Client: What surface of the target does this nanobody cover?

Consultant: It covers a helix, neighbouring strands and nearby loops of an uncharacterized protein from the glnII region of Streptomyces viridochromogenes. All structures and changes in binding here are predicted, not measured.

Client: The target sequence is: MEIWINPACSKCRSAVQLLDAEGADYTVRRYLEDVPSEDEIRQVLDRLGLEPWDITRTQEAEAKELGVKEWARDASARDQWIKALAEHPKLIQRPIITADDGTAVVGRTDEAVRDALSR

The starting nanobody is: EVQLVESGGGLVQPGRSLTLSCAASGFISGFITVGWYRQAPGKQRELVAAIIFGVPQYADSVKGRFTISRDNAKNSIYLQMNSLRPEDTALYYCAALNRERYSRSSYWGQGTQVTVSS

Here is the predicted structure of the unmutated complex.
Amino acid sequence: MEIWINPACSKCRSAVQLLDAEGADYTVRRYLEDVPSEDEIRQVLDRLGLEPWDITRTQEAEAKELGVKEWARDASARDQWIKALAEHPKLIQRPIITADDGTAVVGRTDEAVRDALSR
Amino acid sequence: EVQLVESGGGLVQPGRSLTLSCAASGFISGFITVGWYRQAPGKQRELVAAIIFGVPQYADSVKGRFTISRDNAKNSIYLQMNSLRPEDTALYYCAALNRERYSRSSYWGQGTQVTVSS
């Protein structure tokens, strides 16, 4: 199990608290310091079953500066969105938990984190 | 290798206070999680309180009664337990957990017994 963490995010700390309490064997990735490549972002999107616009924090100042809300949300723009997430990792929704079965979830609730543990 | 040694447990009456201490024999500043877990007989080990990425977190059952702190200069972690209840009776463990991508380790103390009884 790998978890993409921003230490400043309360949802990330809540996920770690739950995983520690359950005795889970997981690895932290500090994705703002150890920035994921475009290929890593493509892989995690496949594991999530989501598109890049589904995991983009559009309320961030960087998202507004880029104008991401005006971008197409289809195959023609998909690489543009993925490039933006790699260049601006603050835009990535967190935490992202890759479960042991190779699927992933966005772990923003206790229910989502427990679901990842069950996989 | 890090050794963790708990102290401060004992038998106390309900409503009283105890302070638990955990002394580390090695450097634990920078560990993702440092804190306290407990296990009552026949139950699973559970979180009590931890400092996670430098921010204190508490189990719901102890919020407002227990306070975790650390002293990096003394390489020590503390748990102030106020308004103790019989259900707080357990073996209390200190833990230091690191789950970094490039550095993963788990250290646990031997535990200190807390018994809350009339």

How do they meet?

Consultant: Numbering runs sequentially along each chain, without an antibody scheme. The binder's Thr33, Leu97 and Ile52 lie against the target helix, Phe53 reaches across the strands, and CDR3 pairs its backbone with target Val28.

Client: What does changing the binder's serine 106 to aspartate do?

Consultant: It is predicted to leave binding about the same. Neither side chain at this CDR3 position holds a target contact, and shifts elsewhere bring no net gain. The starting sequence remains the working design.

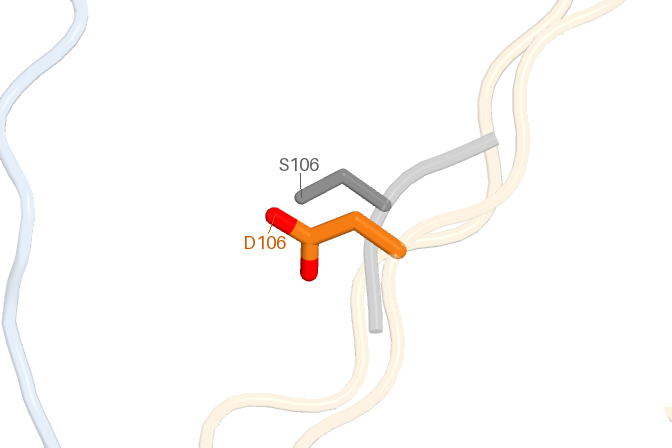
Serine 106 to aspartate, with the old side chain gray and the new orange; target residues, otherwise blue, are too distant to appear. The close-ups each come from a single predicted structure, whose polar contacts are dashed; a bond that most other predictions lack is treated as absent in the text.

Client: And serine 105 to leucine?

Consultant: This candidate is expected to be a weaker binder and is dropped. Position 105 has no lasting contact either way, but binder Arg99 loses its packing against target Tyr26 and its backbone hydrogen bond to Val28. The leucine may alter how CDR3 lies.

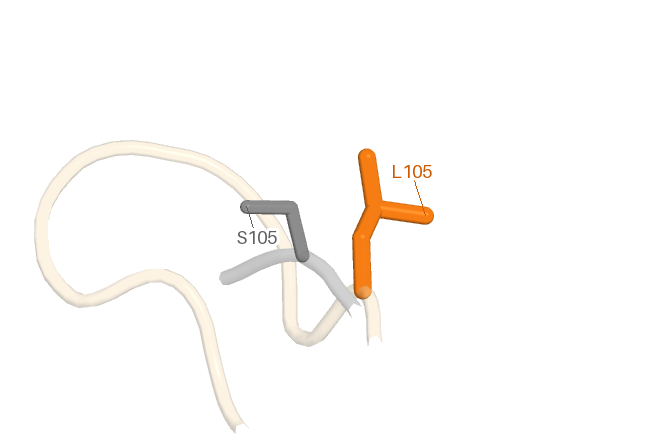
Serine 105 to leucine, with no target residue near enough to draw.

Client: What about serine 29 to glutamate with serine 103 to leucine?

Consultant: The pair is predicted to improve binding, and both enter the working design. Neither position, in CDR1 and CDR3 respectively, steadily touches the target before or after. The contacts don't explain the gain, and neither replacement can take sole credit.

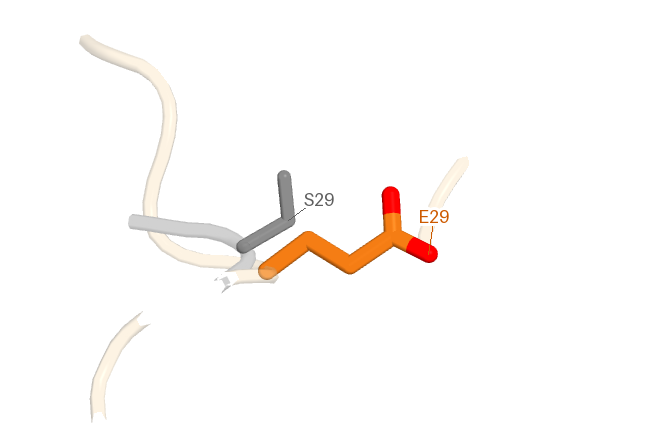
Serine 29 to glutamate, with no target residue within drawing range.

Client: How does arginine 99 to valine fare?

Consultant: It is predicted to be slightly advantageous and is carried forward. Arg99 rests against target Tyr26 and pairs with the Val28 backbone, whereas valine only grazes Tyr26. In exchange, binder Asn98 gains hydrogen bonds to target Asp20 and the Ala24 backbone, and binder Ile32 reaches Tyr26.

CDR3 seems to resettle: in this design, binder Glu100 supplies the backbone bond to target Val28, and binder Leu103 lies over target Asp25, Tyr26 and Thr27.

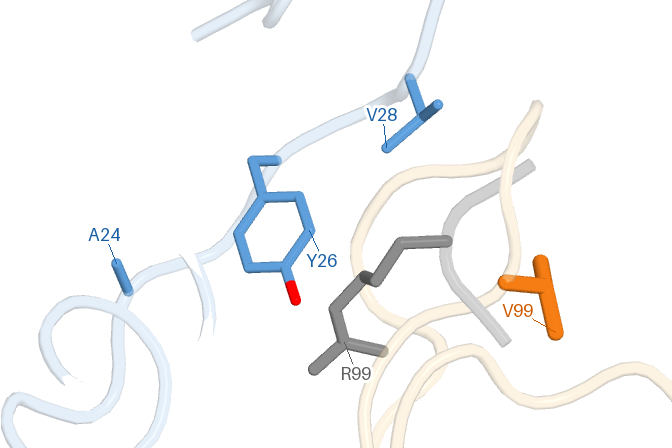
Arginine 99 to valine, beside target Ala24, Tyr26 and Val28.

Client: Suppose we change isoleucine 32 to tyrosine and leucine 103 to arginine.

Consultant: That is predicted to impair binding severely, so neither is kept. Ile32 sits against target Tyr26 and Val28, and Leu103 covers the adjoining stretch. With the replacements, the binder cannot be placed reliably. Tyrosine might be too bulky, or charged arginine a poor substitute for leucine, but the effects cannot be separated.

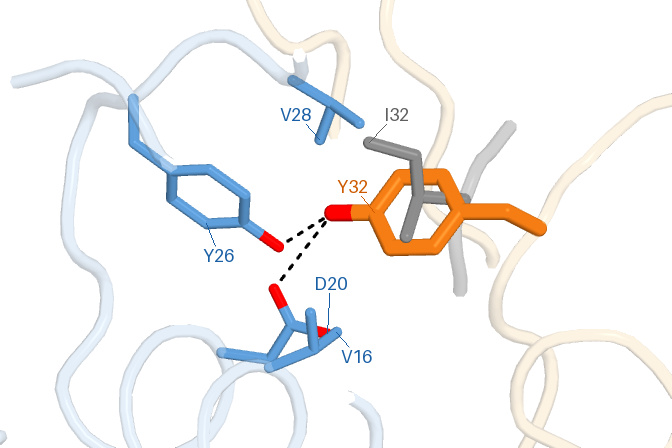
Isoleucine 32 to tyrosine, with target Val16, Asp20, Tyr26 and Val28.

Client: What happens with leucine 97 to glycine?

Consultant: A much weaker binder is expected, and leucine stays. Its packing against target Asp20 disappears, as do the hydrogen bonds from binder Asn98 to target Asp20 and Ala24. Glycine removes the side chain and frees the backbone, which probably loosens the base of CDR3.

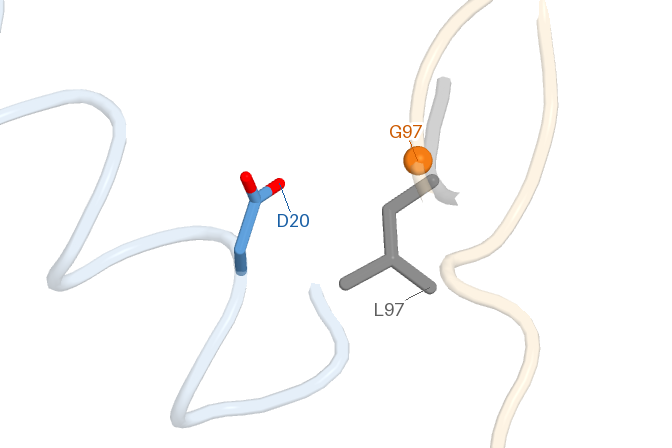
Leucine 97 to glycine, next to target Asp20.

Client: And phenylalanine 53 to valine plus glutamate 100 to valine?

Consultant: Together they are predicted to be very damaging and are discarded. The Phe53 ring spans target Ile5, Pro7, Val28 and Arg30, while the smaller valine reaches only Ile5 and Pro7. Val100 keeps none of glutamate's contacts, including the salt bridge to target Arg30 and the backbone bond to Val28. Either loss could matter.

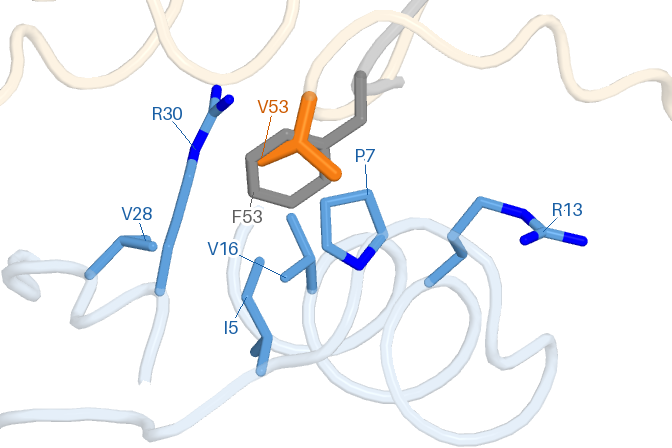
Phenylalanine 53 to valine, among target Ile5, Pro7, Val28 and Arg30.

Client: How about glutamate 100 to tyrosine with leucine 103 to tyrosine?

Consultant: This candidate is predicted to impair binding greatly, so the working design stands. Tyr100 keeps the backbone bond to target Val28 but loses the packing and the salt bridge with Arg30. Tyr103 merely brushes target Thr27, where leucine also covers Asp25 and Tyr26. Backbone pairing alone appears insufficient.

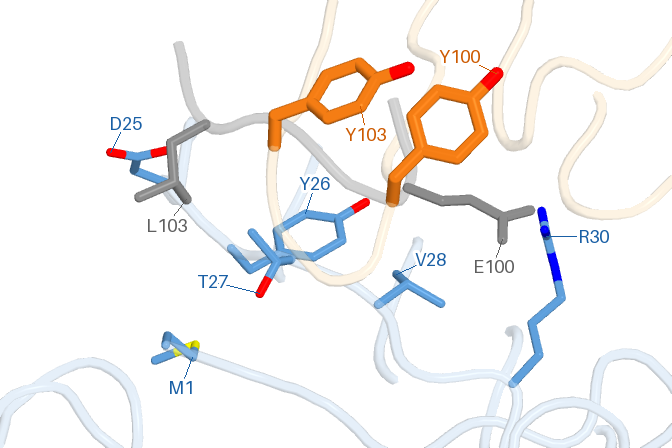
Glutamate 100 to tyrosine and leucine 103 to tyrosine, along target Asp25 through Val28 and Arg30.

Client: What does tyrosine 102 to histidine do?

Consultant: It is predicted to be tolerated, with no clear gain, and is not adopted. Both rings only skim target Tyr26 and Thr27, so little seems to depend on them. Binder Glu100 stops packing against target Arg30 without evident cost.

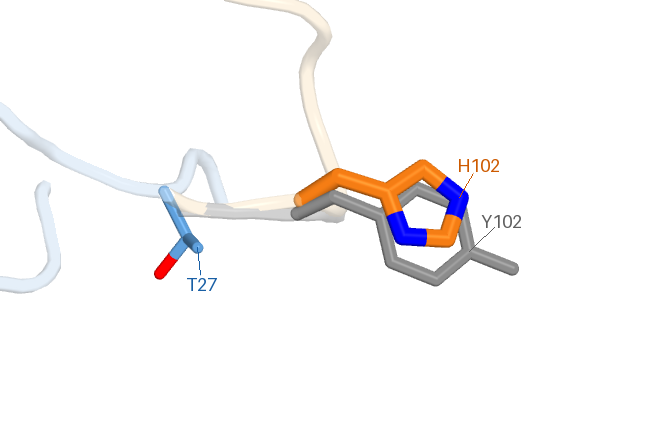
Tyrosine 102 to histidine, near target Thr27.

Client: And isoleucine 32 to tryptophan with arginine 101 to asparagine?

Consultant: The result is expected to be a far weaker binder and is set aside. No dependable arrangement of the complex emerges. Beforehand, Arg101 hardly reaches target Thr27, whereas Ile32 fits against target Tyr26 and Val28. Crowding by tryptophan is plausible, as with tyrosine there, though neither aromatic replacement is seen alone.

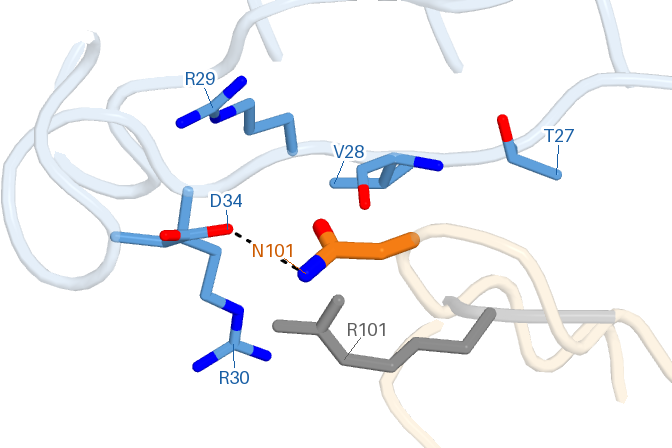
Arginine 101 to asparagine, with target Thr27 through Arg30 and Asp34.

Client: In CDR2, what of isoleucine 52 to glutamine and phenylalanine 53 to tryptophan?

Consultant: They are predicted to be highly damaging, and neither is retained. Gln52 gives up isoleucine's packing against target Val16 and Gln17 for hydrogen bonds and packing with Arg13. Trp53 still meets target Ile5 and Pro7, but trades Val28 and Arg30 for Arg13 and Val16. The new hydrogen bonds apparently cannot repay the lost fit.

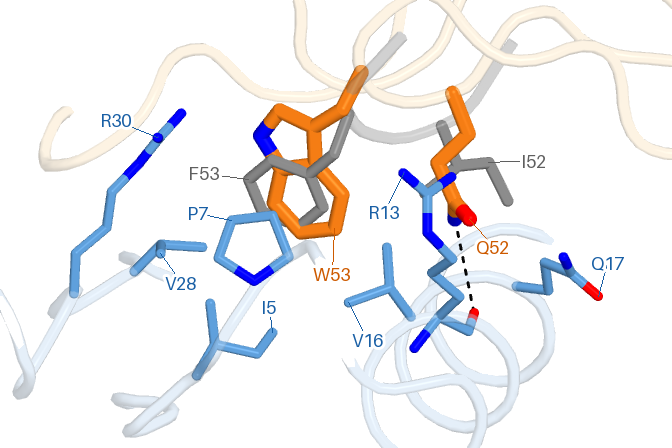
Isoleucine 52 to glutamine and phenylalanine 53 to tryptophan, with target Ile5, Pro7, Arg13, Val16, Gln17, Val28 and Arg30.

Client: What about glutamate 100 to aspartate?

Consultant: It is predicted to impair binding sharply, so glutamate stays. Aspartate preserves the salt bridge to target Arg30 but loses the backbone bond to Val28 and the packing against both. Binder Leu103 also leaves target Asp25 and Tyr26. With one methylene fewer, the side chain may reach the arginine only by pulling CDR3 off the strand.

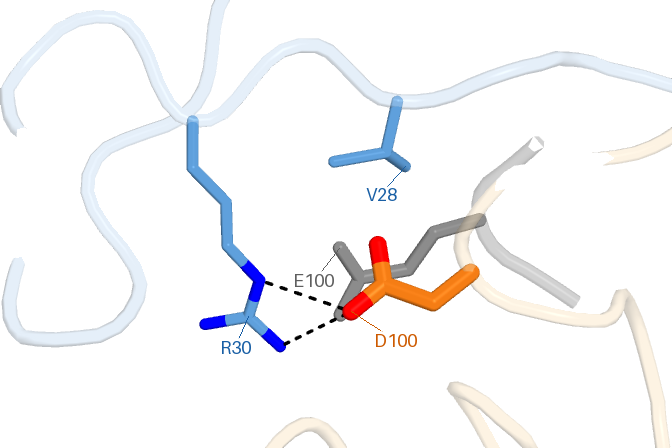
Glutamate 100 to aspartate, beside target Val28 and Arg30.

Client: How do threonine 33 to tryptophan and leucine 103 to isoleucine fare?

Consultant: This candidate is expected to be a much weaker binder and goes no further. Its position on the target is too uncertain to describe. Thr33 nestles against target Asp20 and hydrogen-bonds to it, a role that bulky tryptophan probably cannot fill. Isoleucine's different branching could also disturb leucine's fit over target Asp25 through Thr27.

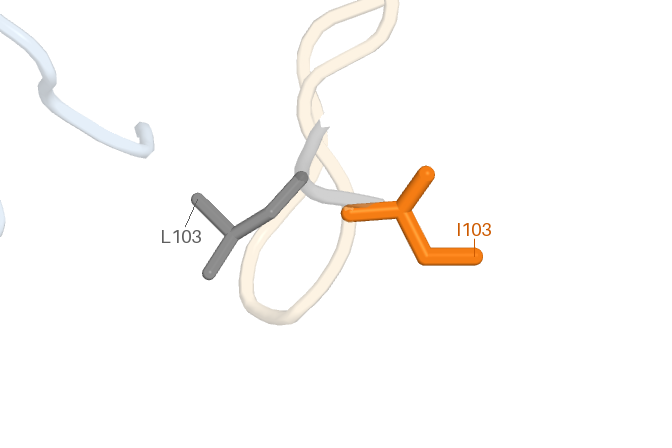
Leucine 103 to isoleucine, with the old binder overlaid on the new pose and no target residue close enough to show.

Client: And tyrosine 102 to tryptophan?

Consultant: Predicted binding is essentially unchanged, and tyrosine remains. Tryptophan makes the same glancing contact with target Tyr26 and Thr27. Taken with histidine, this suggests a peripheral position that accepts rings of different sizes.

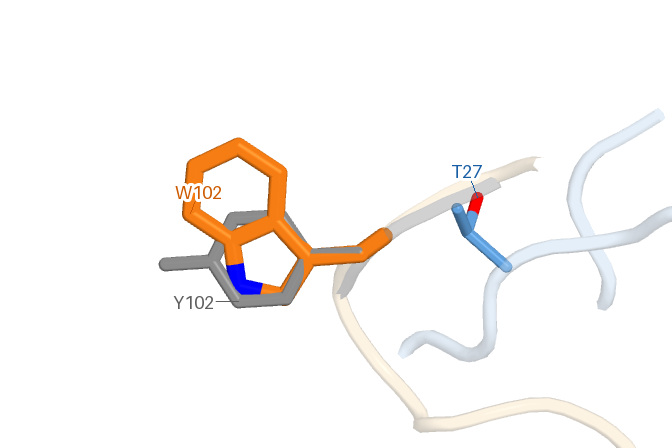
Tyrosine 102 to tryptophan, near target Thr27.

Client: What does isoleucine 32 to valine do?

Consultant: It is predicted to improve binding and joins the working design. Valine keeps the contact with target Tyr26 but no longer reaches Val28. Binder Glu100 loses its packing against target Arg30 while keeping the salt bridge. These losses don't explain the gain, though a smaller branched side chain may fit more easily.

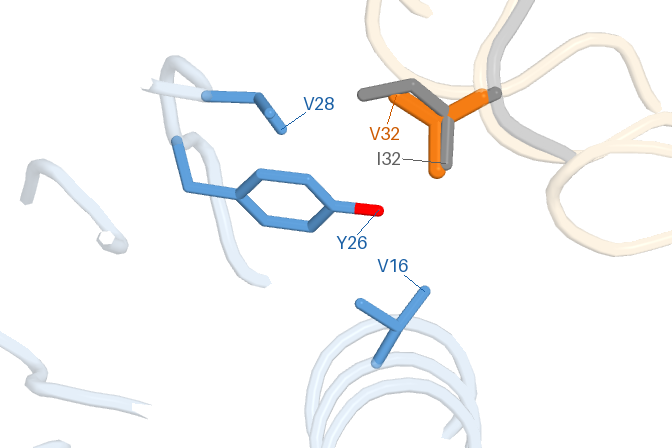
Isoleucine 32 to valine, with target Val16, Tyr26 and Val28.

Client: Which design comes out best overall?

Consultant: The one combining serine 29 to glutamate, isoleucine 32 to valine, arginine 99 to valine and serine 103 to leucine. It is expected to be a far stronger binder than the start, and its interface is modelled with confidence. Its sequence is: EVQLVESGGGLVQPGRSLTLSCAASGFIEGFVTVGWYRQAPGKQRELVAAIIFGVPQYADSVKGRFTISRDNAKNSIYLQMNSLRPEDTALYYCAALNVERYLRSSYWGQGTQVTVSS

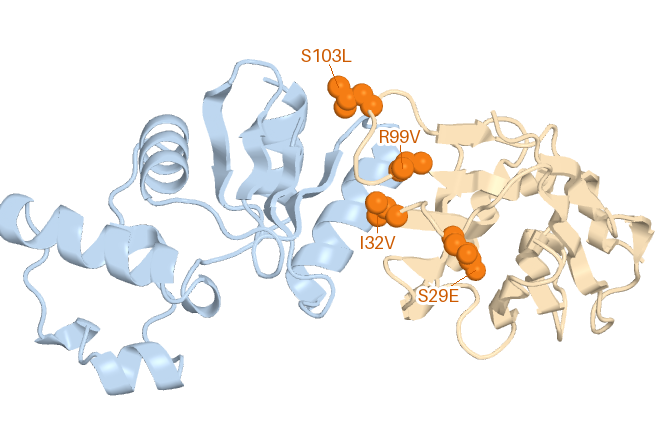
The whole final complex, with the target pale blue, the binder pale orange and side chains that differ from the start as orange spheres.

Client: So what does this target want from a binder?

Consultant: Along the target helix, the predictions favor hydrogen-bond donors around Asp20, supplied by binder Thr33 and Asn98, with Leu97 packed alongside. Aliphatic side chains at binder Leu47, Ile52 and Val55 cover the patch formed by target Arg13, Val16 and Gln17.

Across the strands, they favor binder Phe53 spanning target Ile5, Pro7, Val28 and Arg30, and binder Glu100, which has both the charge and the length to hold target Arg30 while its backbone pairs with Val28. Modest nonpolar side chains at binder Val32 and Leu103 meet target Tyr26. Binder position 102 tolerates other rings, and 106 accepts aspartate.

The predictions argue against glycine at binder position 97, aspartate at 100 and leucine at 105. On the less certain evidence of paired replacements, they also disfavor large aromatics at 32 or 33, glutamine at 52, resizing Phe53, and exchanging Leu103 for arginine, tyrosine or isoleucine.